Q: The target is a DRBM domain-containing protein from Lactarius akahatsu.

Target sequence: MSCPVDPVRDLNNYLQGHSRGNLTTLLSWETTQQGPPHQVMHYATAKFQGQGIGYGNGLSKGMAKAMATAEALQYLRQMYPN

Starting nanobody: QVQLQESGGGLVQAGGSLRLSCAASGNIFSISPKGWYRQAPGKERELVASILPAGRSYYADSVKGRFTISRDNAKNTVYLQMNSLKPEDTAVYYCAALRLLRISPADVRASDIDYWGQGTQVTVSS

Backbone model:
Amino acid sequence: MSCPVDPVRDLNNYLQGHSRGNLTTLLSWETTQQGPPHQVMHYATAKFQGQGIGYGNGLSKGMAKAMATAEALQYLRQMYPN
Amino acid sequence: QVQLQESGGGLVQAGGSLRLSCAASGNIFSISPKGWYRQAPGKERELVASILPAGRSYYADSVKGRFTISRDNAKNTVYLQMNSLKPEDTAVYYCAALRLLRISPADVRASDIDYWGQGTQVTVSS
Repeated sequence: MSCPVDPVRDLNNYLQGHSRGNLTTLLSWETTQQGPPHQVMHYATAKFQGQGIGYGNGLSKGMAKAMATAEALQYLRQMYPN
Repeated sequence: QVQLQESGGGLVQAGGSLRLSCAASGNIFSISPKGWYRQAPGKERELVASILPAGRSYYADSVKGRFTISRDNAKNTVYLQMNSLKPEDTAVYYCAALRLLRISPADVRASDIDYWGQGTQVTVSS
């Protein structure tokens, strides 16, 4: 069984492990929410150099951000495999 | 400025296949979410398929199992493989791109799209 995933930490570790730790300053997140107060859905976009590279949603801001960050990591592994 | 150029359309018999390509050019931030829309004569432009930068994709119910969207981020190109084509697939197919996705990809409407290609005609004869 794998440990609980912390996508933000995993993304930072990935960038540091490829001698790209300075790129973490190019990461940012945008969140929004929709729906009535008791049924709010949260949305998150993980951005790299201002460009959205991962998207997520969930019943909490943290859940949406985690999903967006996991997708961004998937994208960055494709673009920077080494 | 982002520019989108479709290719690969044409005439095909029902049951046949086509592969559409959409090459994007412009500034280096054009790796945003992309998709294919289609418009038949007298109808509104409708979503066919969409794809996120990491490869997560969504399909209209009418094309699931027959069409596959894919992307090559290094070439800034998106593809639509269309199999088991039917006469009702006849339409002009448009490549589309967003700068930033703020809602579920399934909820993005044509009016939300920032960039459109010129379109490529697909005609499926019976």

A: All structures and binding outcomes here are computed predictions, not measurements.

Q: Numbering each chain sequentially, how is binding affected by the binder changes F29->Y, L52->V, R56->Q and L101->F?

A: Very negatively, by prediction, so the start remains the working design. There, binder L52 and L101 rest against target Y55, while binder R56 hydrogen-bonds to Y55's backbone and forms a salt bridge with target E71. The mutant has no reliable pose, and no single change can be blamed.

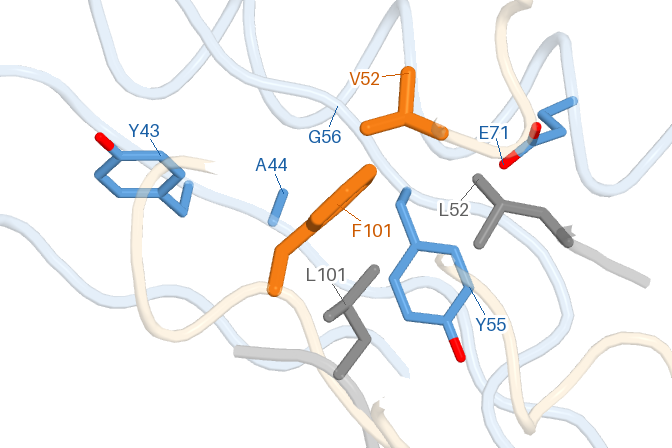
Binder changes L101->F and L52->V near target Y43, Y55 and E71, with old side chains gray, new ones orange and target residues blue. These views use one predicted model apiece and draw its polar contacts as dashes; the description keeps to bonds found in a majority of the models.

Q: True or false: a mutant with F29->S, P53->Y, A54->S and L101->V would outperform the working design.

A: False, it is predicted to underperform badly. Binder P53 nestles against target I53, Y55 and Y75, and binder A54 against the helix bearing target E71, Q74 and Y75. Larger side chains may not fit there, though the mutant cannot be placed reliably enough to tell.

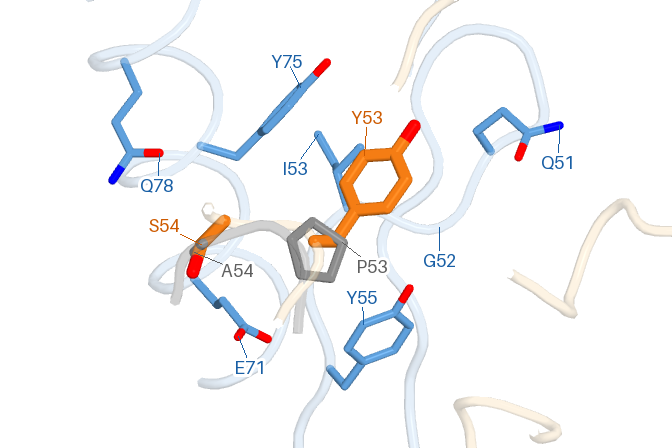
Binder changes P53->Y and A54->S near target I53, Y55, E71 and Y75.

Q: How would you describe the impact of S30->Y, L100->E, L101->I and I103->L?

A: Positive, the predictions say, and this becomes the working design. Binder E100 replaces leucine's packing with a salt bridge to target K47, despite sitting near negatively charged target E30. Binder I101 still touches target Y55 but loses the backbone hydrogen bond to target T45. Binder L103 sits more fully against target Q34 and Y43, while binder Y30 makes no lasting contact.

Elsewhere, binder A54 gains a backbone hydrogen bond to target Q74, target Y55 exchanges binder P53 for P105, and binder R102 loses its salt bridge to target E30. The credit belongs to the combination.

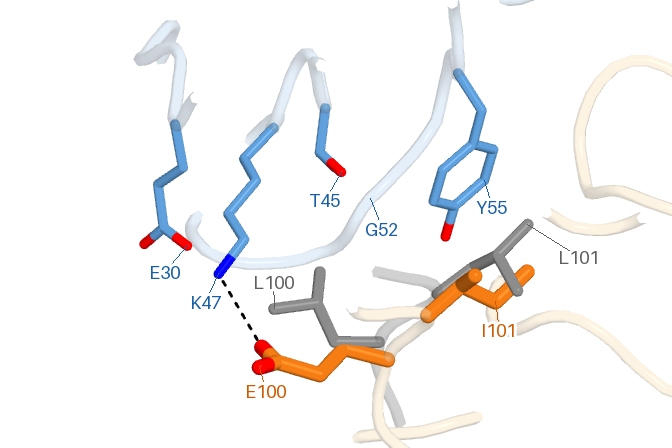
Binder changes L100->E and L101->I near target E30, T45, K47 and Y55.

Q: What is the expected binding outcome of I101->W?

A: Likely much impaired relative to the working design. Like isoleucine, tryptophan in this CDR3 position lies against target Y55, and it even adds a hydrogen bond to it. But binder A54 loses its bond to target Q74, suggesting that the bulky ring shifts the fit elsewhere.

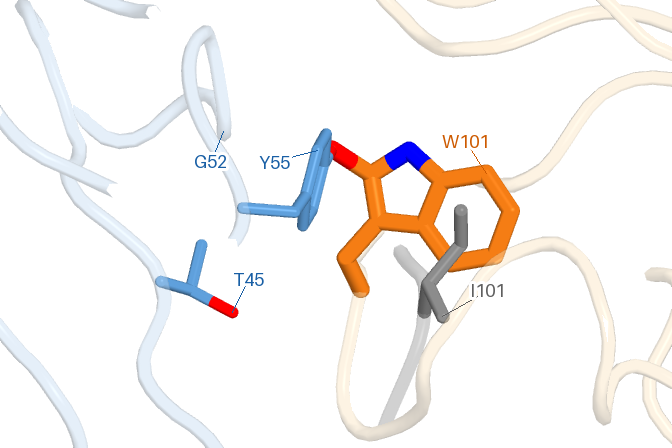
Binder change I101->W near target T45, G52 and Y55.

Q: How is binding affected by R56->L and R99->T?

A: Very negatively in the prediction, which finds no dependable pose. Binder R99 only grazes target Q51, so the likelier cause is position 56, where leucine can replace neither arginine's salt bridge nor its side-chain hydrogen bonding.

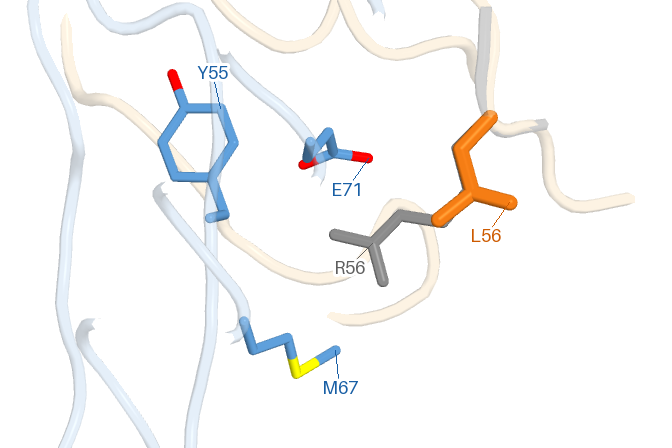
Binder change R56->L, overlaid on the earlier pose, near target Y55, M67 and E71.

Q: True or false: I31->T, R56->Q, R99->L and S104->E would beat the working design.

A: False, predicted binding is far worse, with no clear placement. Binder I31 normally touches target Q51, and binder S104 touches target Y43. Glutamine at 56 lacks the charge to pair with target E71, one plausible cause among several.

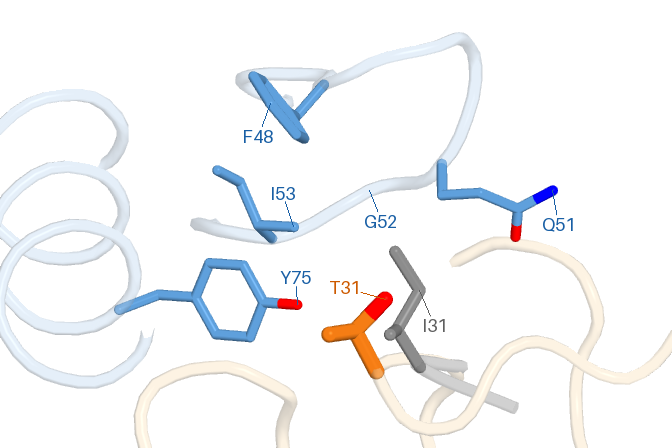
Binder change I31->T, overlaid on the earlier pose, near target Q51, I53 and Y75.

Q: How would you describe the impact of R56->T alone?

A: Strongly negative, as modelled, and the pose becomes uncertain. This isolates the CDR2 arginine's importance. Short, neutral threonine presumably cannot reach the backbone of target Y55, and it cannot form a salt bridge with target E71.

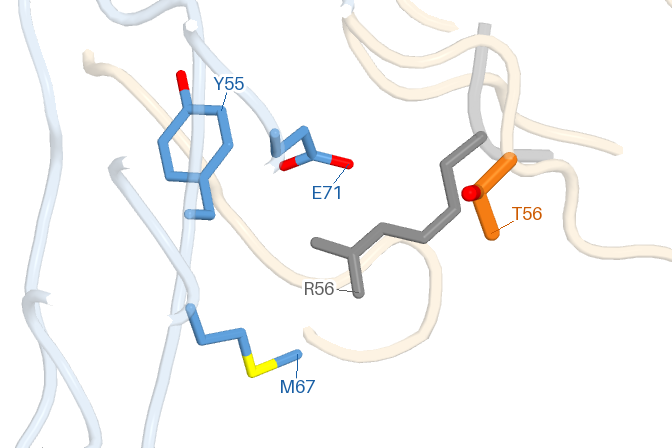
Binder change R56->T, overlaid on the earlier pose, near target Y55, M67 and E71.

Q: What outcome is expected from P53->K, I101->D, L103->R and S104->D?

A: Predicted binding is severely impaired, with no settled pose. All four put charge where neutral binder residues lie against target side chains, including Y43, I53, Y55 and Y75. Burying charges on these largely nonpolar surfaces is probably costly.

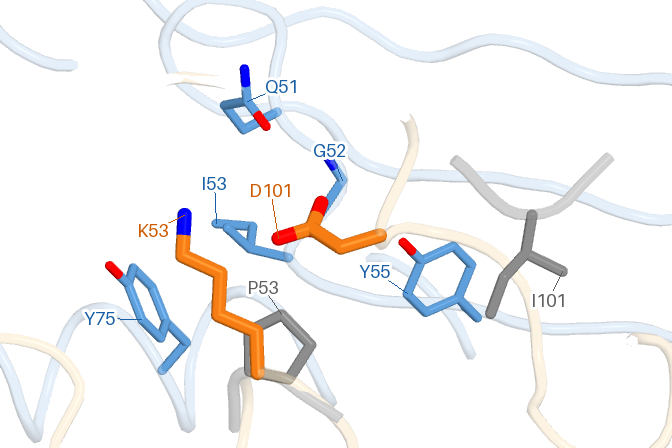
Binder changes P53->K and I101->D, overlaid on the earlier pose, near target I53, Y55 and Y75.

Q: How is binding affected by R56->K and S104->Y?

A: Very negatively, by prediction, leaving no trustworthy pose. Lysine keeps the charge that suits target E71 but lacks arginine's broad hydrogen-bonding head. Tyrosine may crowd target Y43, where serine fits. Either could be responsible.

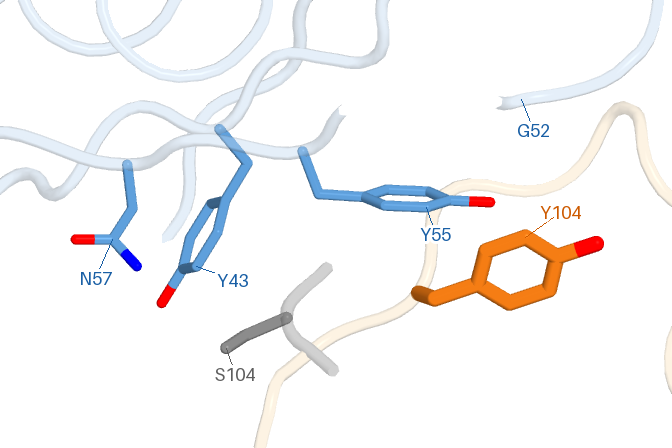
Binder change S104->Y, overlaid on the earlier pose, near target Y43, Y55 and N57.

Q: True or false: P33->Y would outperform the working design.

A: True, it is predicted to bind better, and it is carried forward. Binder P33 only brushes target Y55, and tyrosine makes no stable contact itself. However, binder F29, Y30 and S32 now meet target Q49, G50 and G52, respectively. Replacing rigid proline may let CDR1 settle against the target.

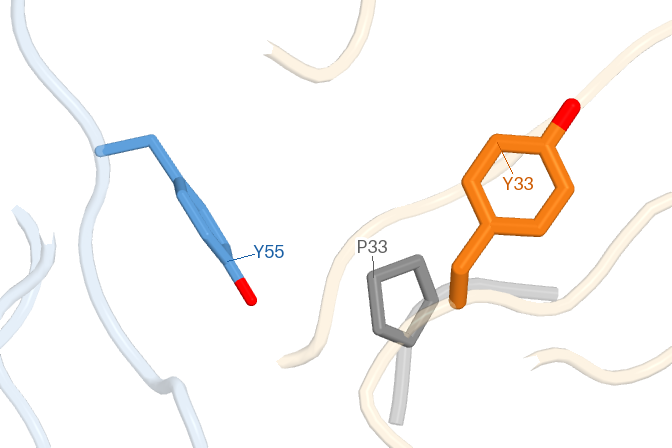
Binder change P33->Y near target Y55.

Q: How would you describe the impact of A54->L with R56->H?

A: Strongly negative in the predictions, with no reliable placement. Binder A54 sits close enough to hydrogen-bond through its backbone to target Q74 and Q78, so leucine may be too large. Histidine, shorter than arginine and mostly neutral, probably serves target E71 poorly too.

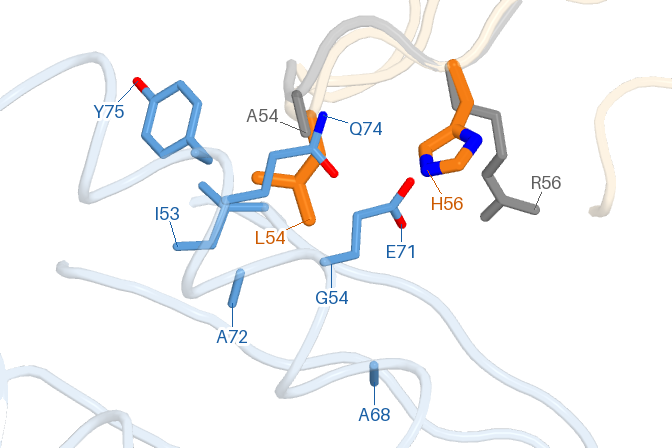
Binder changes A54->L and R56->H, overlaid on the earlier pose, near target E71, Q74 and Y75.

Q: What is the expected outcome of K34->M and R99->E?

A: Binding is predicted to improve, and both join the working design. Neither position steadily touches the target before or after, although binder S32 gains a hydrogen bond to the backbone of target G52. The effect may be indirect, through loop shape or overall charge.

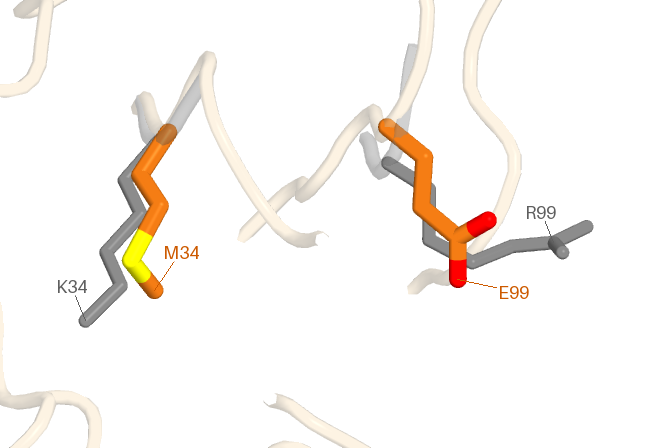
Binder changes R99->E and K34->M, with no target residue close enough to draw.

Q: How is binding affected by F29->L?

A: It isn't, really, by prediction, so F29 stays. Phenylalanine rests on target Q49, whereas leucine merely skims target Q51, suggesting that this CDR1 contact contributes little.

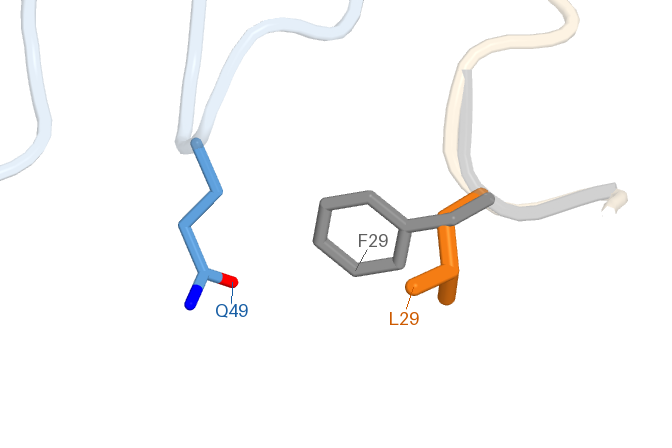
Binder change F29->L near target Q49.

Q: True or false: E99->P with R102->H would beat the working design.

A: False, it is predicted to underperform. Binder position 99 remains out of contact, and 102 goes from grazing target T32 and Q34 to grazing only T32. Target Q49 trades binder F29 for Y30. These small shifts do not clearly explain the loss.

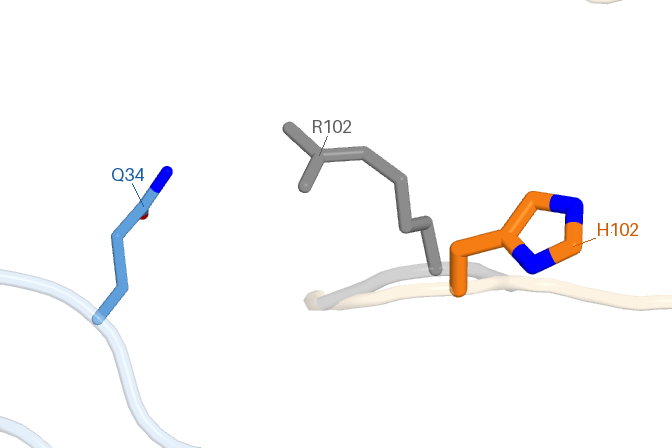
Binder change R102->H near target Q34.

Q: How would you describe the impact of L52->N, P53->E, E99->D and I101->L?

A: Strongly negative, as computed, and no convincing pose emerges. Binder L52 and I101 normally lean on target Y55, and binder P53 on target I53 and Y75. Polar asparagine and charged glutamate probably suit that patch poorly, though neither is isolated.

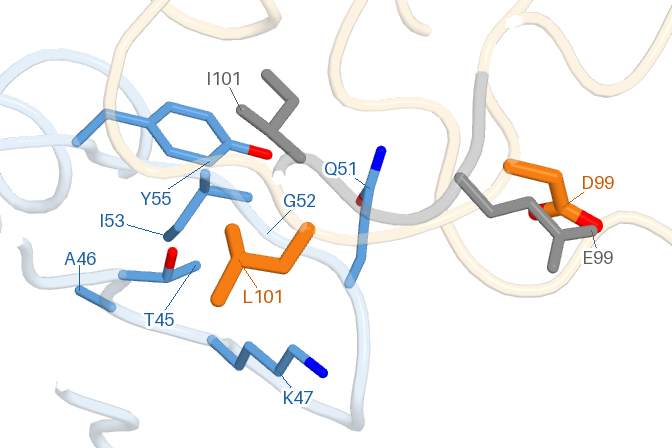
Binder changes I101->L and E99->D, overlaid on the earlier pose, near target T45, K47, Q51 and Y55.

Q: What outcome is expected from Y30->R, A54->T, I101->L and L103->M?

A: Predicted binding is greatly impaired, and the pose is uncertain. The original residues touch target G50, the E71 to Q78 helix, Y55 and Y43, respectively. Branched threonine may crowd the helix, but the other changes could contribute.

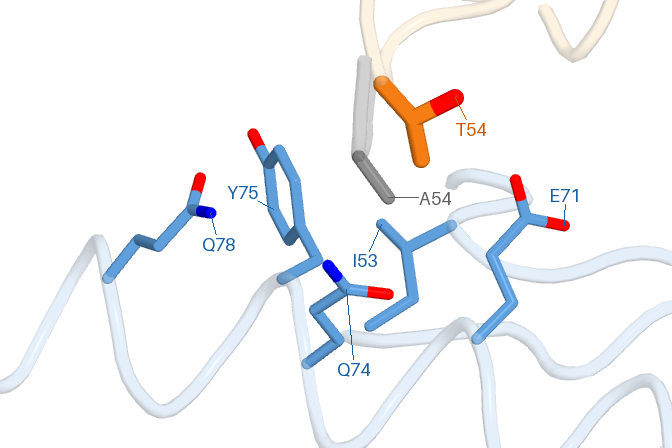
Binder change A54->T near target E71, Q74, Y75 and Q78.

Q: Which design is best overall?

A: The one carrying S30->Y, P33->Y, K34->M, R99->E, L100->E, L101->I and I103->L. It is predicted to bind far better than the start, with a confidently modelled interface.

Final sequence: QVQLQESGGGLVQAGGSLRLSCAASGNIFYISYMGWYRQAPGKERELVASILPAGRSYYADSVKGRFTISRDNAKNTVYLQMNSLKPEDTAVYYCAALEEIRLSPADVRASDIDYWGQGTQVTVSS

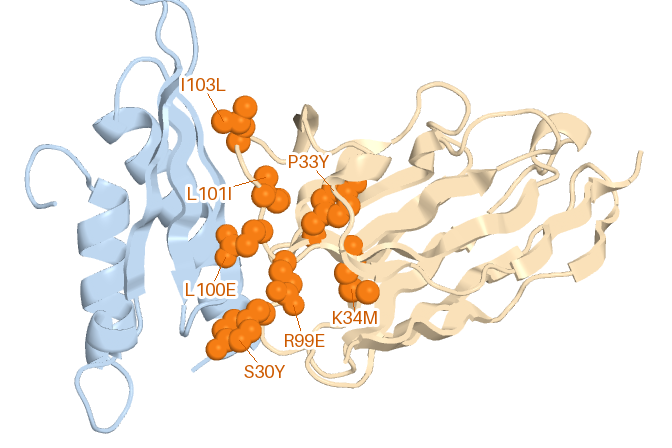
The final complex, with the target pale blue, the binder pale orange and side chains that differ from the start as orange spheres.

Q: What does this target want from a binder?

A: Most clearly, the predictions favor arginine at binder position 56, linking target E71 and the Y55 backbone. They also favor moderately sized nonpolar residues, binder L52, I101 and P105, around target Y55, and compact binder P53 and A54 against the target helix. Binder E100 pairs with target K47, binder L103 and S104 cover target Y43, and CDR1, with tyrosine at 33, follows target Q49 to G52.

Avoid replacing binder R56 or putting tryptophan at 101. Combined changes also suggest, less firmly, avoiding extra bulk at binder positions 53 and 54 and charges against the target's tyrosines.